User: Which surface of the target does the binder cover? The target is a response regulator receiver domain from Flavobacterium, and the binder is a nanobody.

Target sequence: MKKSVLIIDNDPIYRTISQKIIEKLDLAETIFVEKNGYTAIDFIINVLATKSKLPEIIFLDIEMPVMNGWEFMDEYCKIENTLLTGIEIYIVSSSISQVDKDKAKSYSEIKDFISKPLTIENLKTILG

Starting nanobody: EVQLVESGGGLVQAGGSLRLSCVASGISISELILAWYRQPPGNERDWVATIYEDMTDYADSVKGRFTVSRDNAKNTLYLQMNSLEPEDTATYYCWDQWNDIWGQGTLVTVSS

Co-folded model of the target and the binder:
């Protein structure tokens, strides 16, 4: 069964290309997009409050204005709701540093760390 | 069957310009996800630019200097490289992400 996906990334072109690839390959049931951590947190809180469909997979950029990916993770982990325990979060970053890799491991919610760009092979492996 | 062939590489002075071409055969490029990658000597391949339909995206290191484009009538992908720096020295590859097909590469050398 296809999963619902949330893409959190401040690059409007990257969000659009990623969404179109997923749609053309029919890899997701629903695709949500958010431009930074703040709007993404607000989205999740609203989904929980309205009992709407939660994303099952999150692709999270680190370097974003307003609320970066690490700040998003800190706020996300403060939401104590059992409905979130099944959500898999993938960090997608244009740079690879050992500091970022180590930080990602400190969050049990983070499934993997992937270098940008998110390829068709990555998408098929994660969503297929 | 499907082939991608790059051309246009060569030796250029820092500050100069080059235009690379990637000609596709066996498939129309109009609906492909096409990318340029580069491999500096002794290093791994790095993403440079992507084009899908009318949308383009670039690595931070080339933004403002490089432009990816295509000509559907000639079935050709282009990379216009301006303000070249020695750090741009690499073999440049085009990639059809849809079919996972790479070209053979074209060498660009930027001298000081």

Advisor: The site is a helical face and its neighbouring loops, mixing hydrophobic side chains with lysines. All structures here are modelled, so every effect on binding is a prediction rather than a measurement. Nanobody numbering is sequential, and substitutions always refer to the nanobody. The starting design, initially the current lead, has no reliable pose.

User: How does D57Y, in CDR2, affect the favourability of binding?

Advisor: Predicted binding is essentially unaffected. The tyrosine rests against target D11 and Y14 and hydrogen-bonds to K116, but these contacts bring no clear gain, so it is not kept.

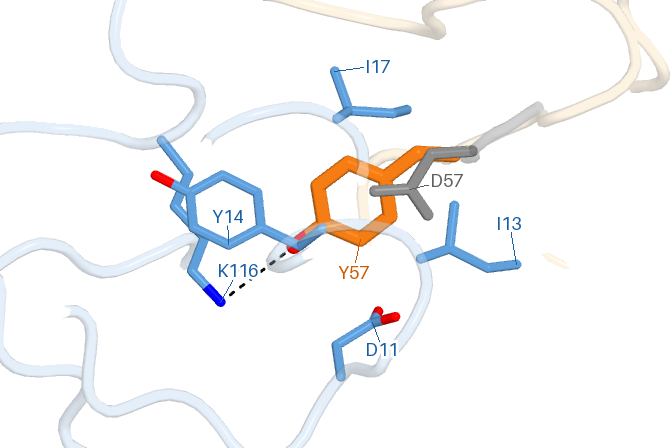
D57Y near target D11, Y14 and K116, with the old side chain gray, the new one orange and target residues blue. Here and below, any dashes link polar atoms that lie close in one sampled model; only those that persist from model to model count as bonds in the text.

User: True or false: the CDR3 candidate W98E and the current lead bind about equally?

Advisor: True, as modelled. The glutamate lies against target K24 and forms a salt bridge with it, yet that is not enough to displace the lead.

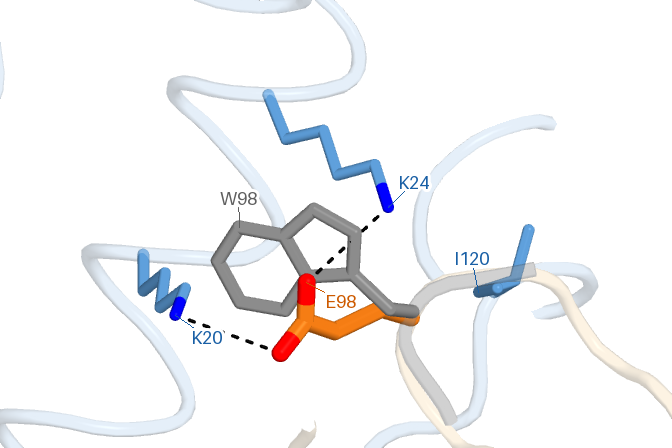
W98E near target K20, K24 and I120, with the old binder laid onto the new pose.

User: If E53D, in CDR2, were the only difference, would binding remain the same?

Advisor: No, it is predicted to decrease. The acidic side chain gets shorter, but neither design docks convincingly, so contacts cannot explain the loss.

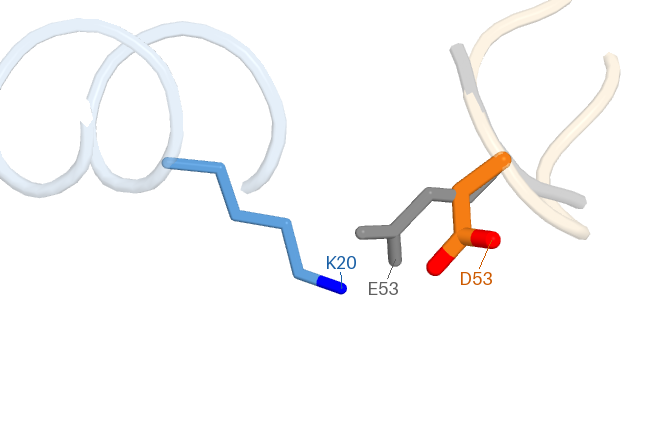
E53D beside target K20.

User: Which binds more tightly, the CDR3 candidate Q97N or the current lead?

Advisor: The lead is expected to. Asparagine keeps the amide with less reach, though without a dependable pose the cause stays unclear.

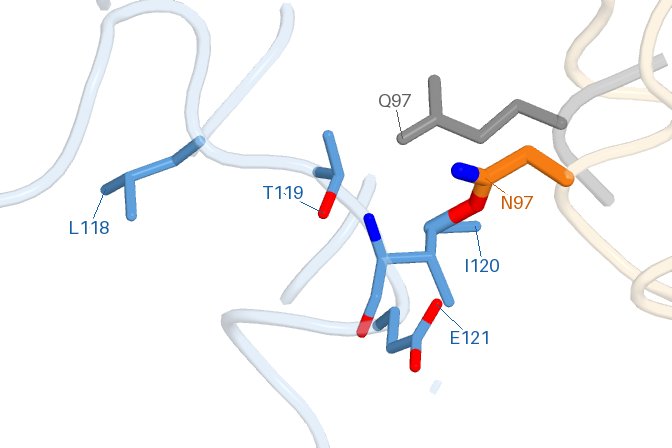
Q97N near target T119 and I120.

User: Would E31W, in CDR1, disrupt binding?

Advisor: Yes, predicted binding weakens. A bulky aromatic replaces an acid, and the pose remains too uncertain to say why it hurts. The starting design stays the lead.

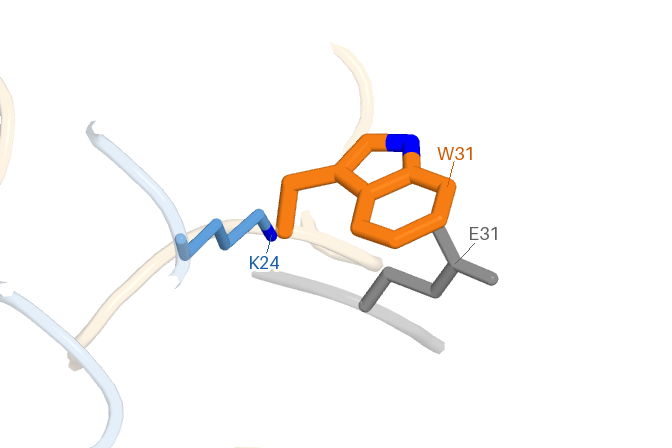
E31W beside target K24.

User: What does M55L+D57Y, both in CDR2, do to the favourability of binding?

Advisor: It goes up greatly in the prediction, and this becomes the current lead. A defined pose appears, with binder L55 against target T16, I17 and K20, and binder Y57 against target Y14 and I17. The two plausibly cover a hydrophobic stretch of helix together. D57Y alone was not enough, and M55L alone is untested.

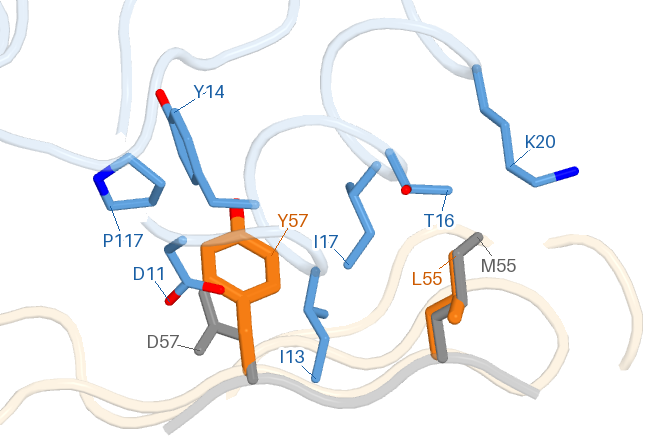
M55L+D57Y near target Y14, T16, I17 and K20.

User: Q97H and the current lead bind about equally. True or false?

Advisor: False; the candidate is predicted to bind far worse. In the lead, binder Q97 lies against target T119 and I120 and hydrogen-bonds to the I120 backbone. With histidine the pose becomes unreliable, perhaps because a rigid ring cannot reproduce that bond.

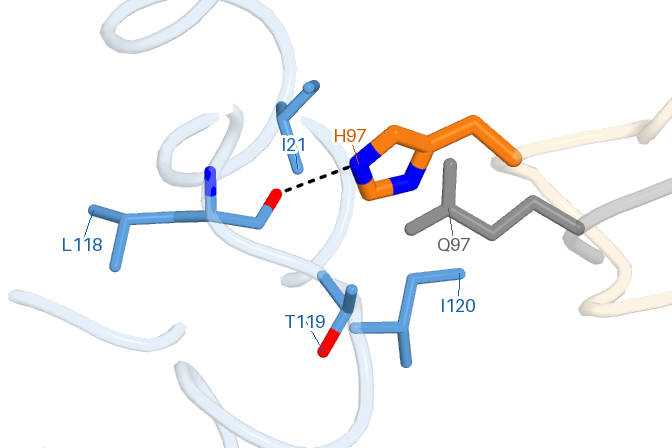
Q97H near target T119 and I120.

User: With Q97R as the only change, would binding hold steady?

Advisor: No, computed binding falls sharply, and no credible pose remains. Arginine can donate hydrogen bonds, but is probably too long, or too highly charged, for the glutamine's place.

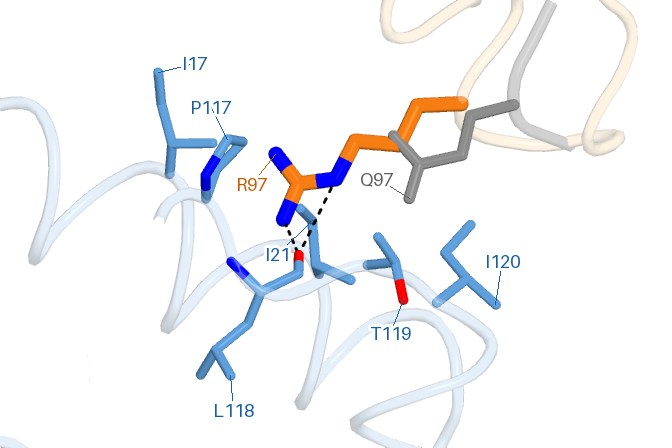
Q97R near target P117, T119 and I120.

User: Compare Q97S with the current lead: which binds more tightly?

Advisor: The lead, by a wide predicted margin. Serine also leaves the pose unresolved and is probably too short to reach the target backbone. Together, these replacements suggest that glutamine's particular length and amide matter, so Q97 stays.

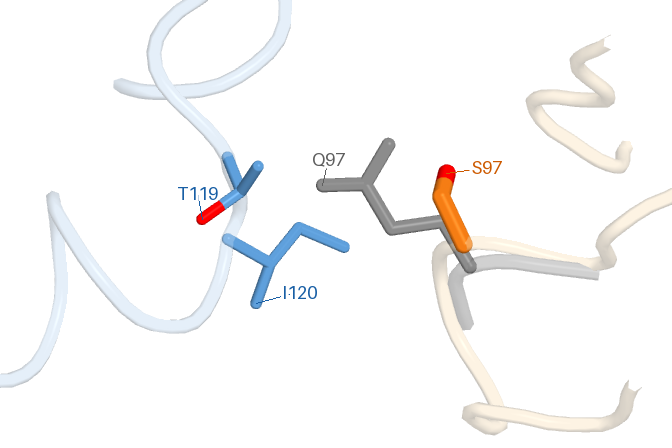
Q97S near target T119 and I120, with the candidate laid onto the earlier pose.

User: Would W98D disrupt binding?

Advisor: No, it enhances predicted binding and is carried forward. The tryptophan lay against target K24, L25 and I120; aspartate trades that for a salt bridge with K24. Elsewhere, binder E31 gains a backbone hydrogen bond with target K24, binder I33 meets the same lysine, and binder Y52 meets target I17. The benefit may combine charge pairing with closer seating. W98E made a similar bridge without a gain, but in the starting design.

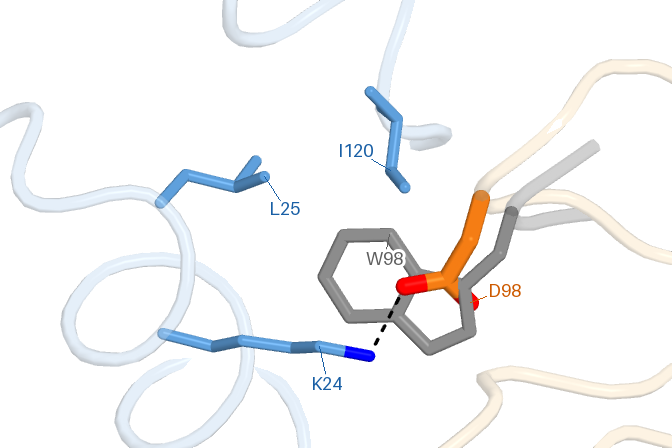
W98D near target K24, L25 and I120.

User: How does E53D affect binding in this lead?

Advisor: It has no appreciable predicted effect, unlike in the starting design. Both acids form a salt bridge with target K20, which apparently tolerates either length in this pose. E53 stays.

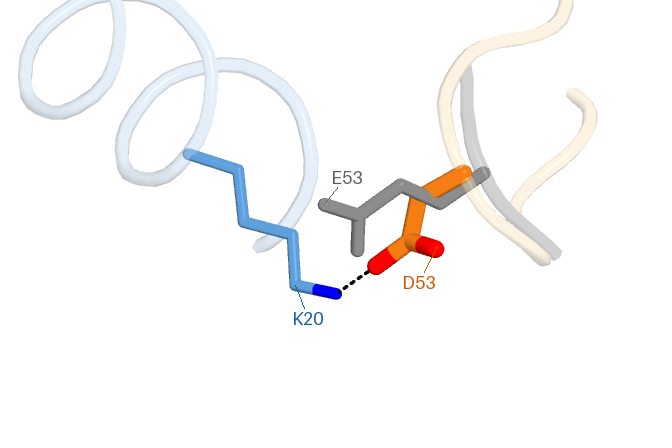
E53D beside target K20.

User: True or false: the reversion Y57D binds about as well as the current lead?

Advisor: False; modelled binding is much worse. Binder Y57 rests on target Y14, and restoring aspartate leaves no trustworthy pose. The tyrosine, insufficient by itself earlier, evidently matters here.

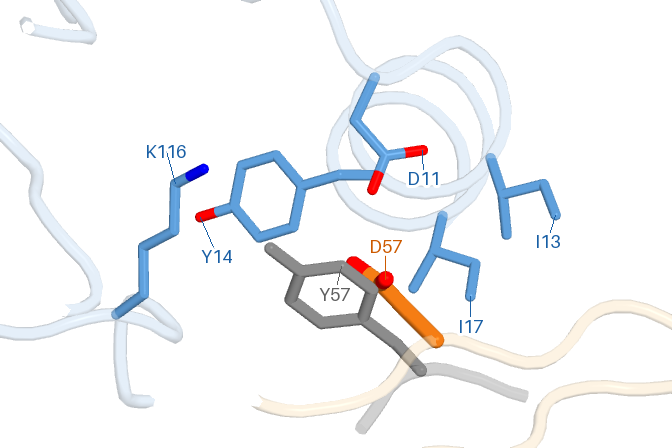
Y57D near target D11, Y14 and K116.

User: If L32D+Y57K, in CDR1 and CDR2, were the only difference, would binding remain the same?

Advisor: No, it is expected to drop steeply. Binder L32 only grazes target K24, while binder Y57 contacts target Y14, and the candidate has no settled pose. Losing the ring is a plausible cause, but the two substitutions cannot be separated.

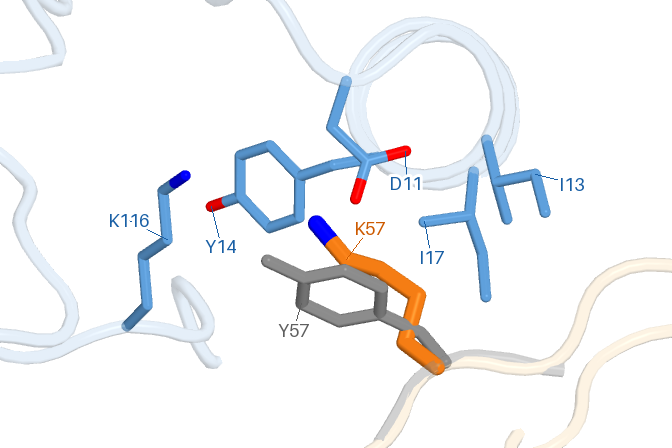
Y57K near target D11, Y14 and K116, with the candidate laid onto the earlier pose.

User: Which binds more tightly, the CDR2 candidate T50L or the current lead?

Advisor: The candidate is predicted to, and it becomes the lead. Threonine hardly reaches target I17 and P117, whereas leucine nestles against both. The larger, nonpolar side chain probably fills a hydrophobic gap between helix and loop.

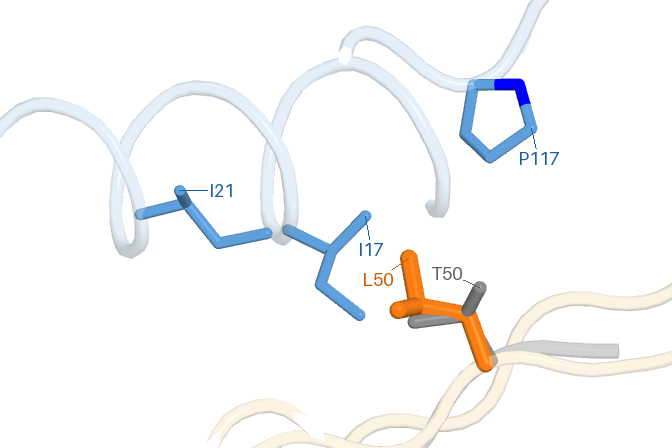
T50L near target I17, I21 and P117.

User: Would D98Y disrupt binding?

Advisor: Yes, binding is computed to weaken, so D98 stays. Tyrosine touches target L25 and I120, but the salt bridge to target K24 disappears, as does binder E31's backbone hydrogen bond with that lysine. As with tryptophan, aromatic contact seems worth less here than those polar interactions.

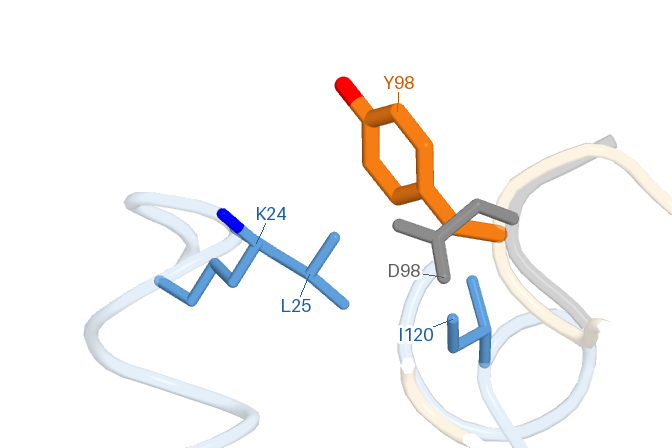
D98Y near target K24, L25 and I120.

User: How does Y57H affect the favourability of binding?

Advisor: It goes down steeply in the prediction. Binder Y57 now spans target Y14 and P117, while histidine keeps only Y14. A smaller, more polar ring apparently covers this patch too poorly.

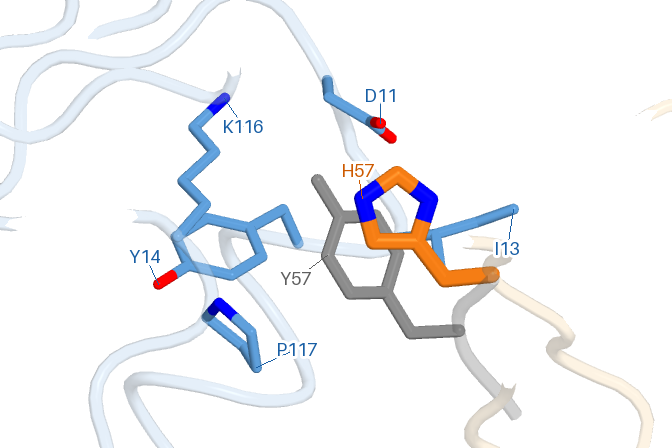
Y57H near target Y14 and P117.

User: Y57R and the current lead bind about equally. True or false?

Advisor: False; it is predicted to bind far worse. The tyrosine's contacts with target Y14 and P117 give way to an uncertain pose. Like the other replacements, arginine lacks the broad, uncharged ring this spot seems to need.

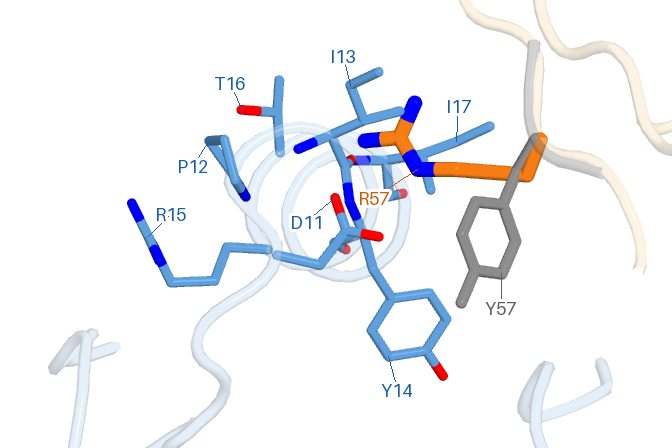
Y57R near target D11, Y14 and I17, with the candidate laid onto the earlier pose.

User: With only Y52F+T56D changed, both in CDR2, would binding remain the same?

Advisor: Yes, predicted binding is about the same, and the lead stands. Phenylalanine keeps the tyrosine's contacts with target I17, K20, I21 and K24, suggesting the hydroxyl is dispensable. Binder position 56 merely brushes target I13 either way. Neither substitution is tested alone.

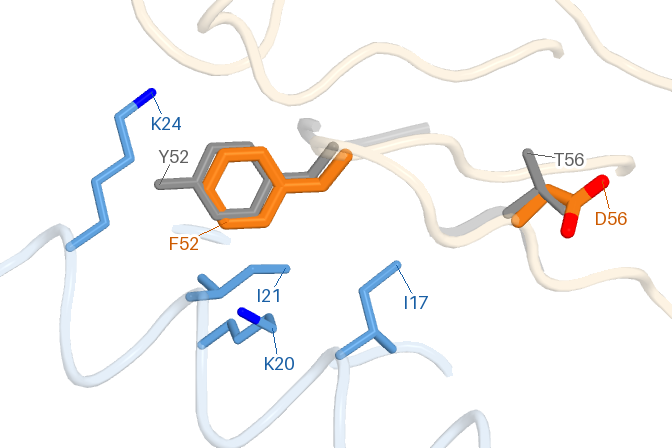
Y52F+T56D with target I17, K20, I21 and K24.

User: Which design is best overall?

Advisor: The one carrying T50L+M55L+D57Y+W98D. It has a confidently modelled interface and is predicted to bind far better than the start.

Final nanobody: EVQLVESGGGLVQAGGSLRLSCVASGISISELILAWYRQPPGNERDWVALIYEDLTYYADSVKGRFTVSRDNAKNTLYLQMNSLEPEDTATYYCWDQDNDIWGQGTLVTVSS

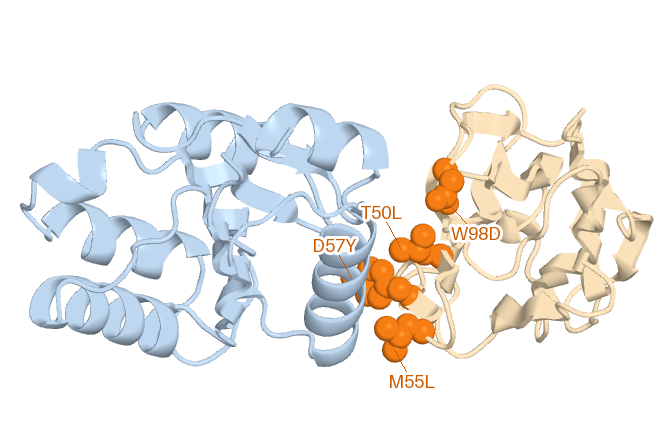
The final complex, with the target pale blue, the binder pale orange and side chains that differ from the start as orange spheres.

User: What does this target want from a binder?

Advisor: The predictions favor nonpolar coverage of the helix and adjacent loop, bordered by polar contacts. Binder L50 meets target I17 and P117, binder L55 covers target T16, I17 and K20, and binder Y57 spans target Y14 and P117. An aromatic at binder position 52 lies along the helix. Binder I33 adds contact with target I21, K24 and I120, while binder W47, in the framework, and W95 meet target P117 and T119 respectively.

Among polar contacts, the predictions favor glutamine at binder position 97 for the target I120 backbone, aspartate at 98 for target K24, and either acid at 53 for target K20. They weigh against charged residues or histidine at 57, aromatics at 98, and any of the tested replacements for Q97.